Mutating a minibinder against DNA phosphorothioation-associated protein 4

Target, a gammaproteobacterial DNA phosphorothioation-associated protein 4 (possibly one domain): MGSLDGKRVRRPVEYDDLLNSLVREEKIFSTLKNALVFAASVGYKKQIKLEFKESSEPIKLPVFDRDQDIPFMYALALAETDDIKMMREDQFDQVIQIFEEYAHGGLSFIKSVYDPASSVQSLEQLVSEYNNSSDEVSDIFNELFG

Starting binder, 74 residues: FSVRKLIKEFDEAVDKGDDEKMKEVFERFKEEVKKEVGEENIPKGISLKNVFFNPKIALFSEDAVSYTFYNAIK

Folding the sequences together gives this model.
Amino acid sequence: MGSLDGKRVRRPVEYDDLLNSLVREEKIFSTLKNALVFAASVGYKKQIKLEFKESSEPIKLPVFDRDQDIPFMYALALAETDDIKMMREDQFDQVIQIFEEYAHGGLSFIKSVYDPASSVQSLEQLVSEYNNSSDEVSDIFNELFG
Amino acid sequence: FSVRKLIKEFDEAVDKGDDEKMKEVFERFKEEVKKEVGEENIPKGISLKNVFFNPKIALFSEDAVSYTFYNAIK
């Protein structure tokens, strides 16, 4: 990761209150990074990708250097662009930007369904649309290549 | 070459239980990265395995939203 140490991940200031509710007040997510990764997955599945101009305190990229979150950013960029060249180090600013914009789109959708009075339940309702089978693919890969 | 098509081939191989096809598809992904990118141009420490088989994204599972939620909460 050393070659990427100076990189940062922005977040839209418009959603600071939502993120504070999700992470600090209701403690649904243990970290801001986890909330943003969830938001990016929502944005991608809903196909909502939003630019933003105003950002709050950025997150240093090494914060994402666990839980396979850097590989997630690459996988998202490949899915978005269908371009293997996104794997190049000189393209990583665009990889980050794609993540930031899908996280922004996801936050906009989460805001529309999130109810802090029923915090976890409102998000579980959103999540209930989706199958939880991704552990099986990871297990298959580890069995075959591990 | 299409990353999306390659992932679709992998998903079909998973559905059929075709272990040799799964391995072949991942080798083709690695060969394409080597060919079009060059290993020297990828940030150090990035696992192609973890990019290709990322459990948090729709490339391999409709479950990315569920996965990122349940693995991230309390």

The site is broad and largely helical. Binder helices 1 and 2 meet the target around D82 and I84, with helix 2 also reaching L144 and F145. Helix 3 lies along target P71 to A75, and helix 4 sits against F38, S41 and V127. All structures and binding effects here are computed and would need testing in the laboratory. Each step mutates the parent, the best design so far.

Step 1. A58L enlarges an alanine in helix 3 that has no steady contact with the target. The mutation is predicted to be neutral. The leucine reaches target V137, and neighbouring binder L59 picks up target Y44 and K45, but added contact does not always bring a benefit. The parent stays.

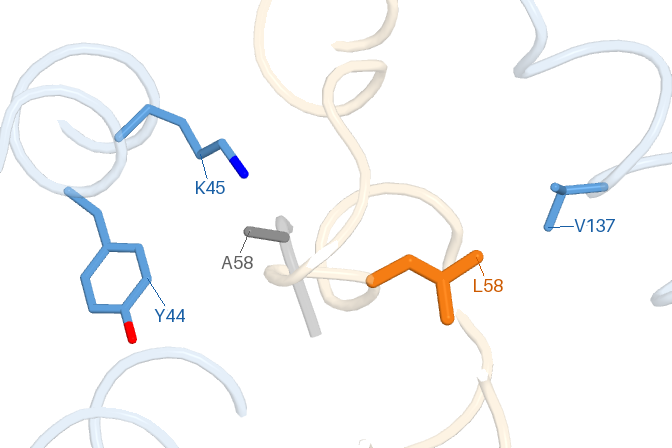
A58L with target Y44, K45 and V137; in close-ups the old side chain is gray, the new one orange and target residues blue. The close-ups each come from a single predicted structure, whose polar contacts are dashed; the text follows the consensus of the predictions, so the two can differ.

Step 2. I46R replaces a loop isoleucine resting on target I70 and Y74. Predicted affinity falls, and the mutation is dropped. The arginine finds no stable partner, and the backbone hydrogen bond between binder N41 and target E89 disappears. A flexible, charged side chain is probably a poor substitute on this nonpolar patch.

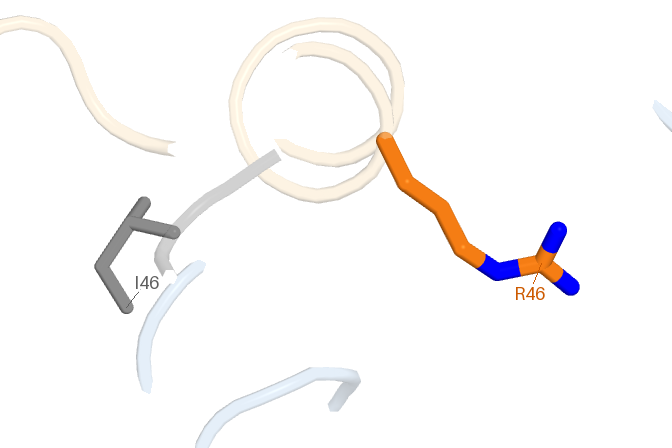
I46R, with the old binder laid onto the new pose and no target residue near enough to draw.

Step 3. F29I, P43Q, K44M and D63Y come together. In the parent, F29 lies against target L78 and I84, P43 touches L4, Y74 and E89, K44 grazes M1, and D63 touches N131 and hydrogen-bonds to S133 and S134. The set is predicted to be strongly deleterious and is discarded. Binder I29 loses contact, Q43 shifts to target M1 and S3, M44 still only grazes M1, and Y63 touches N131, S133 and V137 without the hydrogen bonds. Several losses could contribute, and none is isolated.

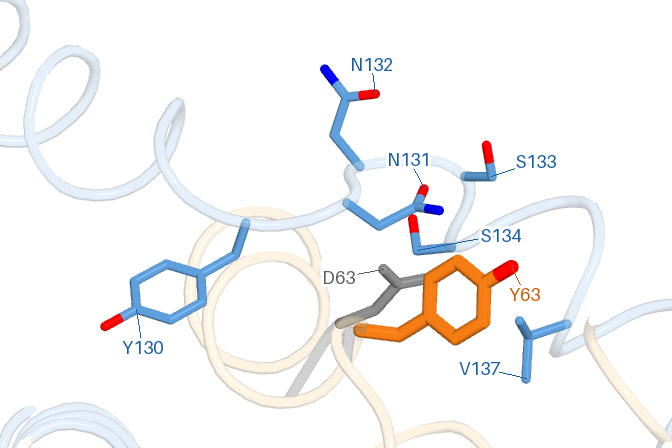
D63Y with target Y130 through S134, and V137.

Step 4. I42M alters a loop residue that only brushes target M87 and E89. Predicted affinity holds steady, so the parent stands. Methionine merely skims E89, suggesting that this side chain contributes little to the interface.

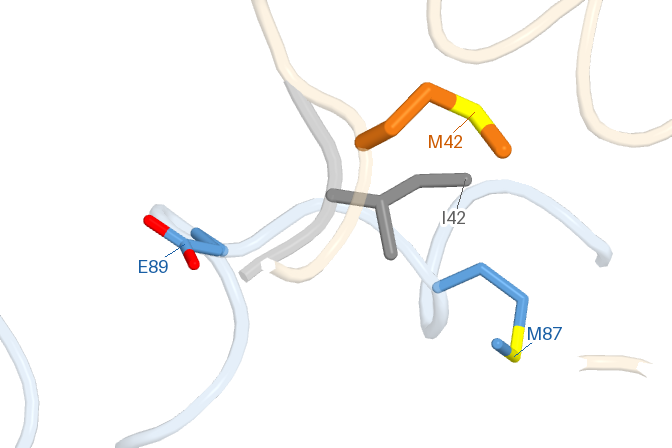
I42M with target M87 and E89.

Step 5. F1Y, D19Y, N54I and D63F change residues that contact, respectively, target I84, L144, the Q68 backbone, and N131, S133 and S134. Together they are predicted to be neutral and are not kept. Binder Y1 loses its contact, Y19 meets target I140, I54 hardly reaches Q68, and F63 rests on N132. The hydrogen bonds from positions 54 and 63 may be dispensable, or gains elsewhere may offset their loss.

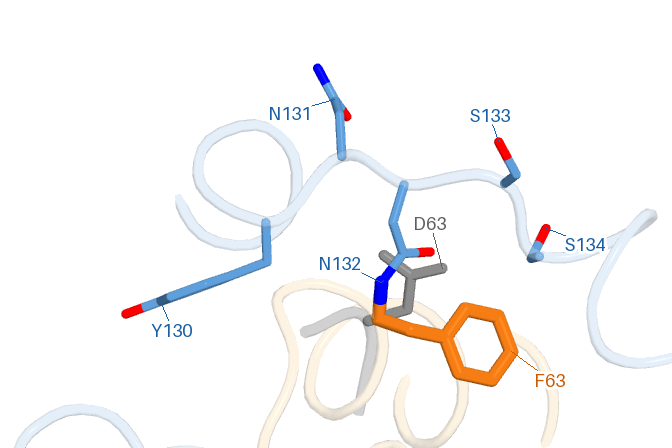
D63F with target Y130 through S134.

Step 6. K23M removes a charge from helix 2, where the lysine leans on target F145. Predicted affinity is essentially unchanged, and lysine stays. Methionine touches the same ring, probably doing what the lysine's hydrocarbon stem already does.

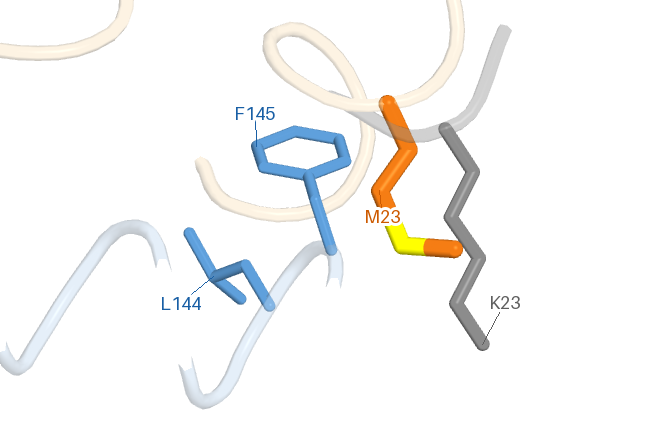
K23M with target L144 and F145.

Step 7. A58Y puts an aromatic ring in place of the alanine that lacks a steady partner. This is predicted to be neutral, and the parent is retained. Like leucine in step 1, tyrosine reaches target V137, a contact that seems to be worth little from this position.

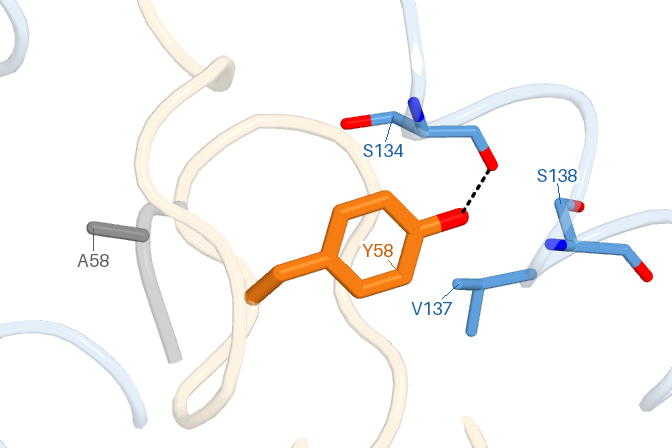
A58Y with target S134, V137 and S138, the old binder laid onto the new pose.

Step 8. A64L extends a helix 4 alanine that just reaches target S41. Predicted affinity stays level, and the mutation is set aside. Leucine lies against target S41 and K45, but binder K56 loses its hydrogen bond to target D67 and binder I57 leaves A75. The gains and losses may cancel.

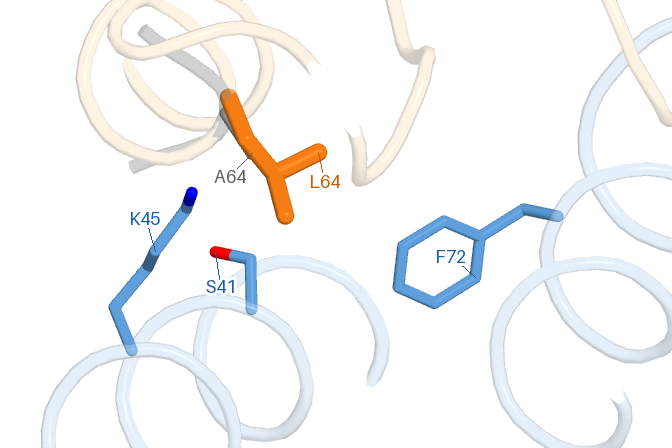
A64L with target S41, K45 and F72.

Step 9. This step combines E36G, I57L, Y67M and A72Q. Binder E36 touches target I84 and forms a salt bridge with K85, I57 sits on F72 and A75, Y67 on S134, and A72 on F29 and N34. Predicted affinity falls sharply, and the set is rejected. The variant cannot be placed reliably on the target, so its contacts are unknown. Glycine could weaken helix 2 while removing the salt bridge, and glutamine could crowd the alanine's site, but both ideas are conjecture.

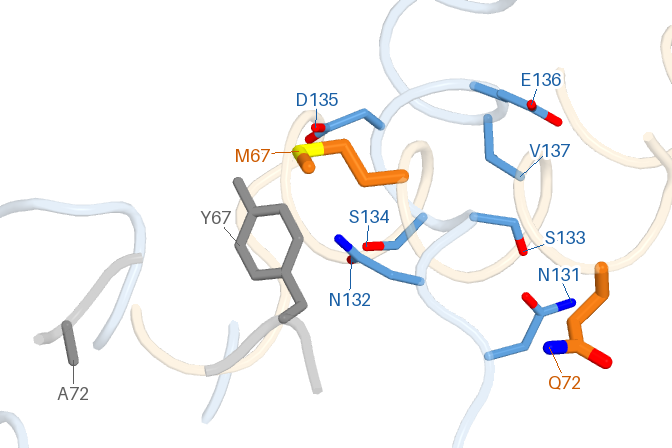
A72Q and Y67M, laid onto the earlier design's pose, with target N131 through V137 drawn.

Step 10. N41T, P55R, I57R and K74I are made together. Binder N41 touches target R88 and shares a backbone hydrogen bond with E89, P55 grazes Q68, I57 covers F72 and A75, and K74 has no steady partner. The combination is predicted to be deleterious, and the parent remains. T41 keeps only the backbone bond, R55 scarcely meets target A75, and R57 and I74 make no lasting contact. Bringing charge to the nonpolar surface around target F72 and A75 is a plausible cause, though it is not tested alone.

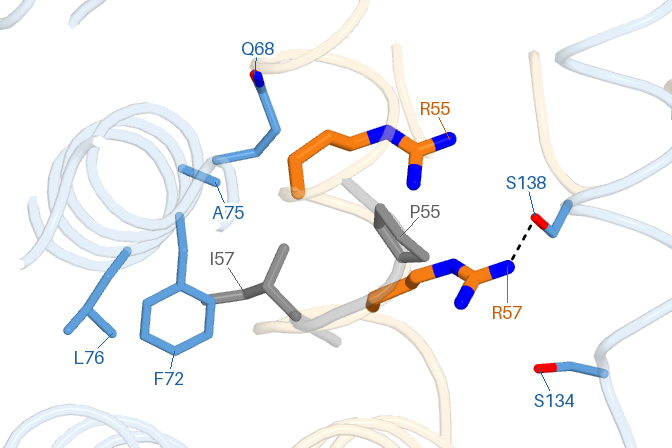
I57R and P55R with target Q68, F72, A75 and L76.

Step 11. R4I replaces a helix 1 arginine that hydrogen-bonds to the backbone of target A79 and E80, rests on D82, and bonds to D82 through its own backbone. Predicted affinity rises, making this the new parent. Isoleucine keeps the backbone bond and nestles against A79 and D82. A compact nonpolar group may suit this edge better than a long, charged one whose hydrogen bonds compete with water.

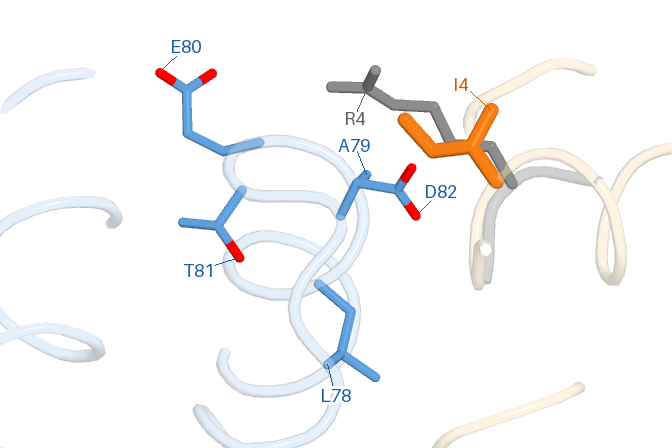
R4I with target L78 through D82.

Step 12. K56Y changes a helix 3 lysine that has no steady target contact in the current parent. It is predicted to be neutral and is not adopted. The tyrosine reaches target F141, while binder D63 and V65 lose contact with N132 and V42 respectively, perhaps offsetting the gain.

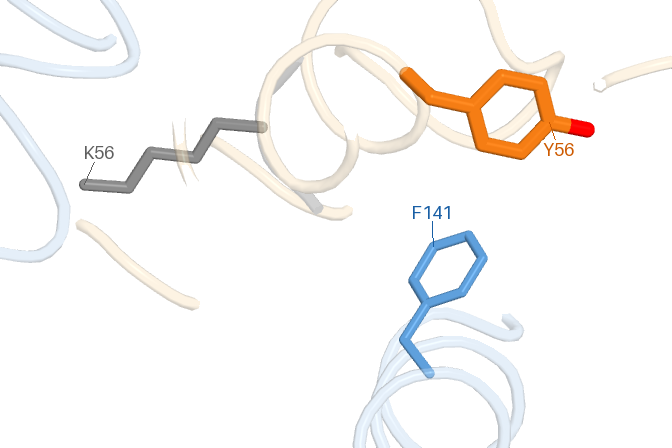
K56Y with target F141, the old binder laid onto the new pose.

Step 13. N54Y, K56Y, A58L and D63S are combined. Binder N54 hydrogen-bonds to target Q68, K56 and A58 lack steady partners, and D63 touches N131 through S133, hydrogen-bonding to S133. The set is predicted to be beneficial and becomes the parent. Y54 keeps a bond to Q68 while spreading over P71 and F72, Y56 meets V137, and S63 touches N131 and S134. L58 now sits against target Y44, A75 and L76, with a backbone bond to K45. Broader nonpolar coverage by helix 3 is a likely reason. A58L and K56Y are each predicted to be neutral alone, so the gain may come from the other mutations or from the combination.

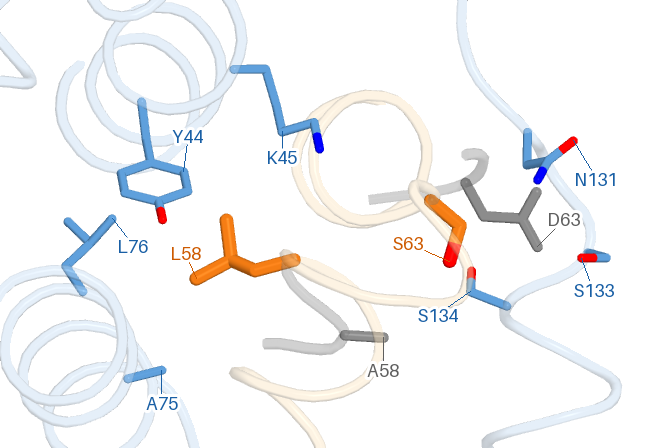
D63S and A58L with target Y44, K45, A75, L76, N131, S133 and S134.

Step 14. F26Y adds a hydroxyl to a helix 2 ring lying against target F145. Predicted affinity does not move appreciably, and the parent is unchanged. Tyrosine preserves the ring contact, and its hydroxyl finds no target partner, which probably explains the tie.

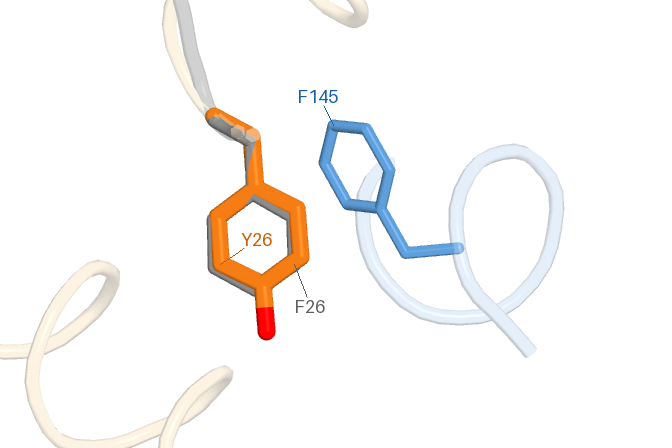
F26Y with target F145.

Step 15. P55L replaces a proline in helix 3 that now touches target A75. Predicted affinity rises, and the mutation is carried forward. Leucine spans target A75, L78 and A79, a nonpolar patch that the arginine of step 10 hardly engages. Better filling of this patch is the likely reason, and removing proline may also steady the helix.

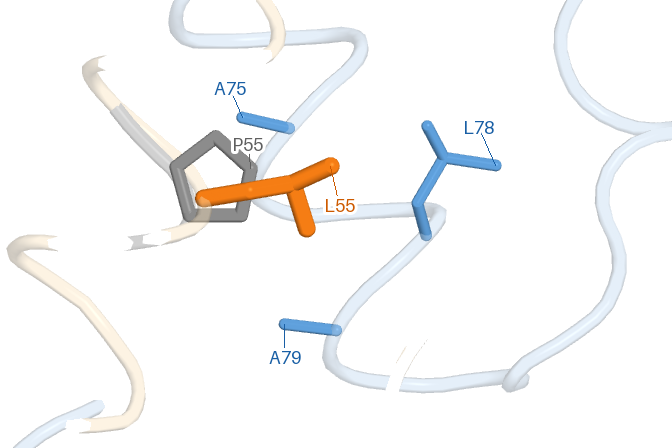
P55L with target A75, L78 and A79.

Step 16. I4L, K23R, L55F and I73F are tried together. Binder I4 touches and backbone-bonds to target D82, K23 rests on F145, L55 on A75, L78 and A79, and I73 on I28 and F29. The set is predicted to be neutral and is left behind. Positions 4 and 55 keep their partners, R23 adds target L144, and F73 retains only I28. These substitutions seem largely to reproduce the existing packing.

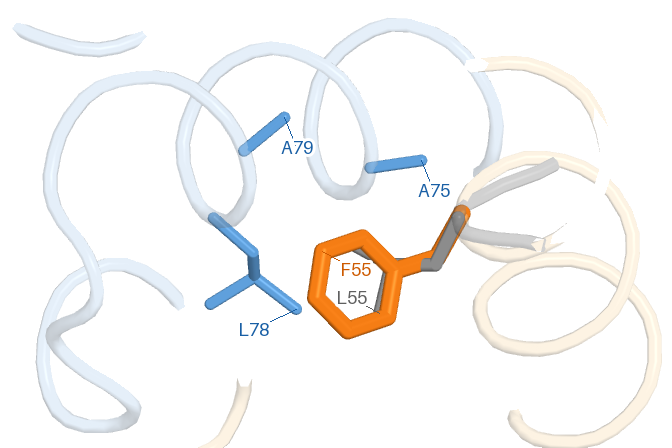
L55F with target A75, L78 and A79.

Step 17. F26Y, V33I, T68V and A72T come as a group. Binder F26 touches target F145, V33 touches I84, T68 lies on V37, S41 and F72 with a hydrogen bond to S41, and A72 meets F29 and N34. The group is predicted to be beneficial and is kept. Y26 stays on F145, I33 adds M87, V68 gives up the hydrogen bond but gains F38, and T72 adds V37 and a backbone bond to N34. Closer nonpolar packing probably helps. F26Y alone is predicted to be neutral in step 14, which points toward the other mutations without singling one out.

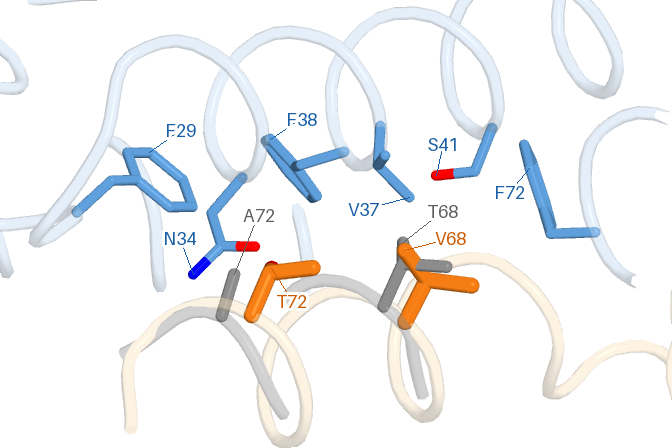
T68V and A72T with target F29, N34, V37, F38, S41 and F72.

The best design overall comes from step 17 and carries R4I, F26Y, V33I, N54Y, P55L, K56Y, A58L, D63S, T68V and A72T. Its modelled interface is confident, and its predicted affinity is far above that of the starting binder.

Final binder: FSVIKLIKEFDEAVDKGDDEKMKEVYERFKEEIKKEVGEENIPKGISLKNVFFYLYILLFSESAVSYVFYNTIK

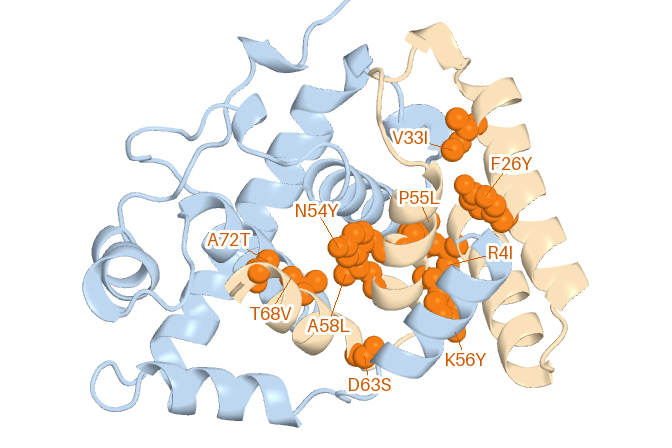
The final complex, with the target pale blue, the binder pale orange and side chains that differ from the start as orange spheres.

The predictions favor broad nonpolar coverage of this target. The clearest single preferences are isoleucine at binder position 4, beside target A79 and D82, leucine at 55, over A75, L78 and A79, and isoleucine over arginine at 46, against I70 and Y74. Evidence from combinations supports tyrosine at 54 on target Q68, P71 and F72, leucine at 58 near Y44 and L76, isoleucine at 33 on I84 and M87, and small branched residues at 68 and 72 around V37.

The final model also retains binder F69 against target F38, L123 and V127, an aromatic ring at 26 against F145, the salt bridge from binder E36 to target K85, and backbone hydrogen bonds to target D82 and E89. The predictions argue against arginine at binder position 46 and, less directly, at 55 and 57, and against changing binder F29, E36 or P43 as in the discarded sets. Extra bulk that merely adds a contact, as at 56, 58 or 64 alone, brings no predicted gain.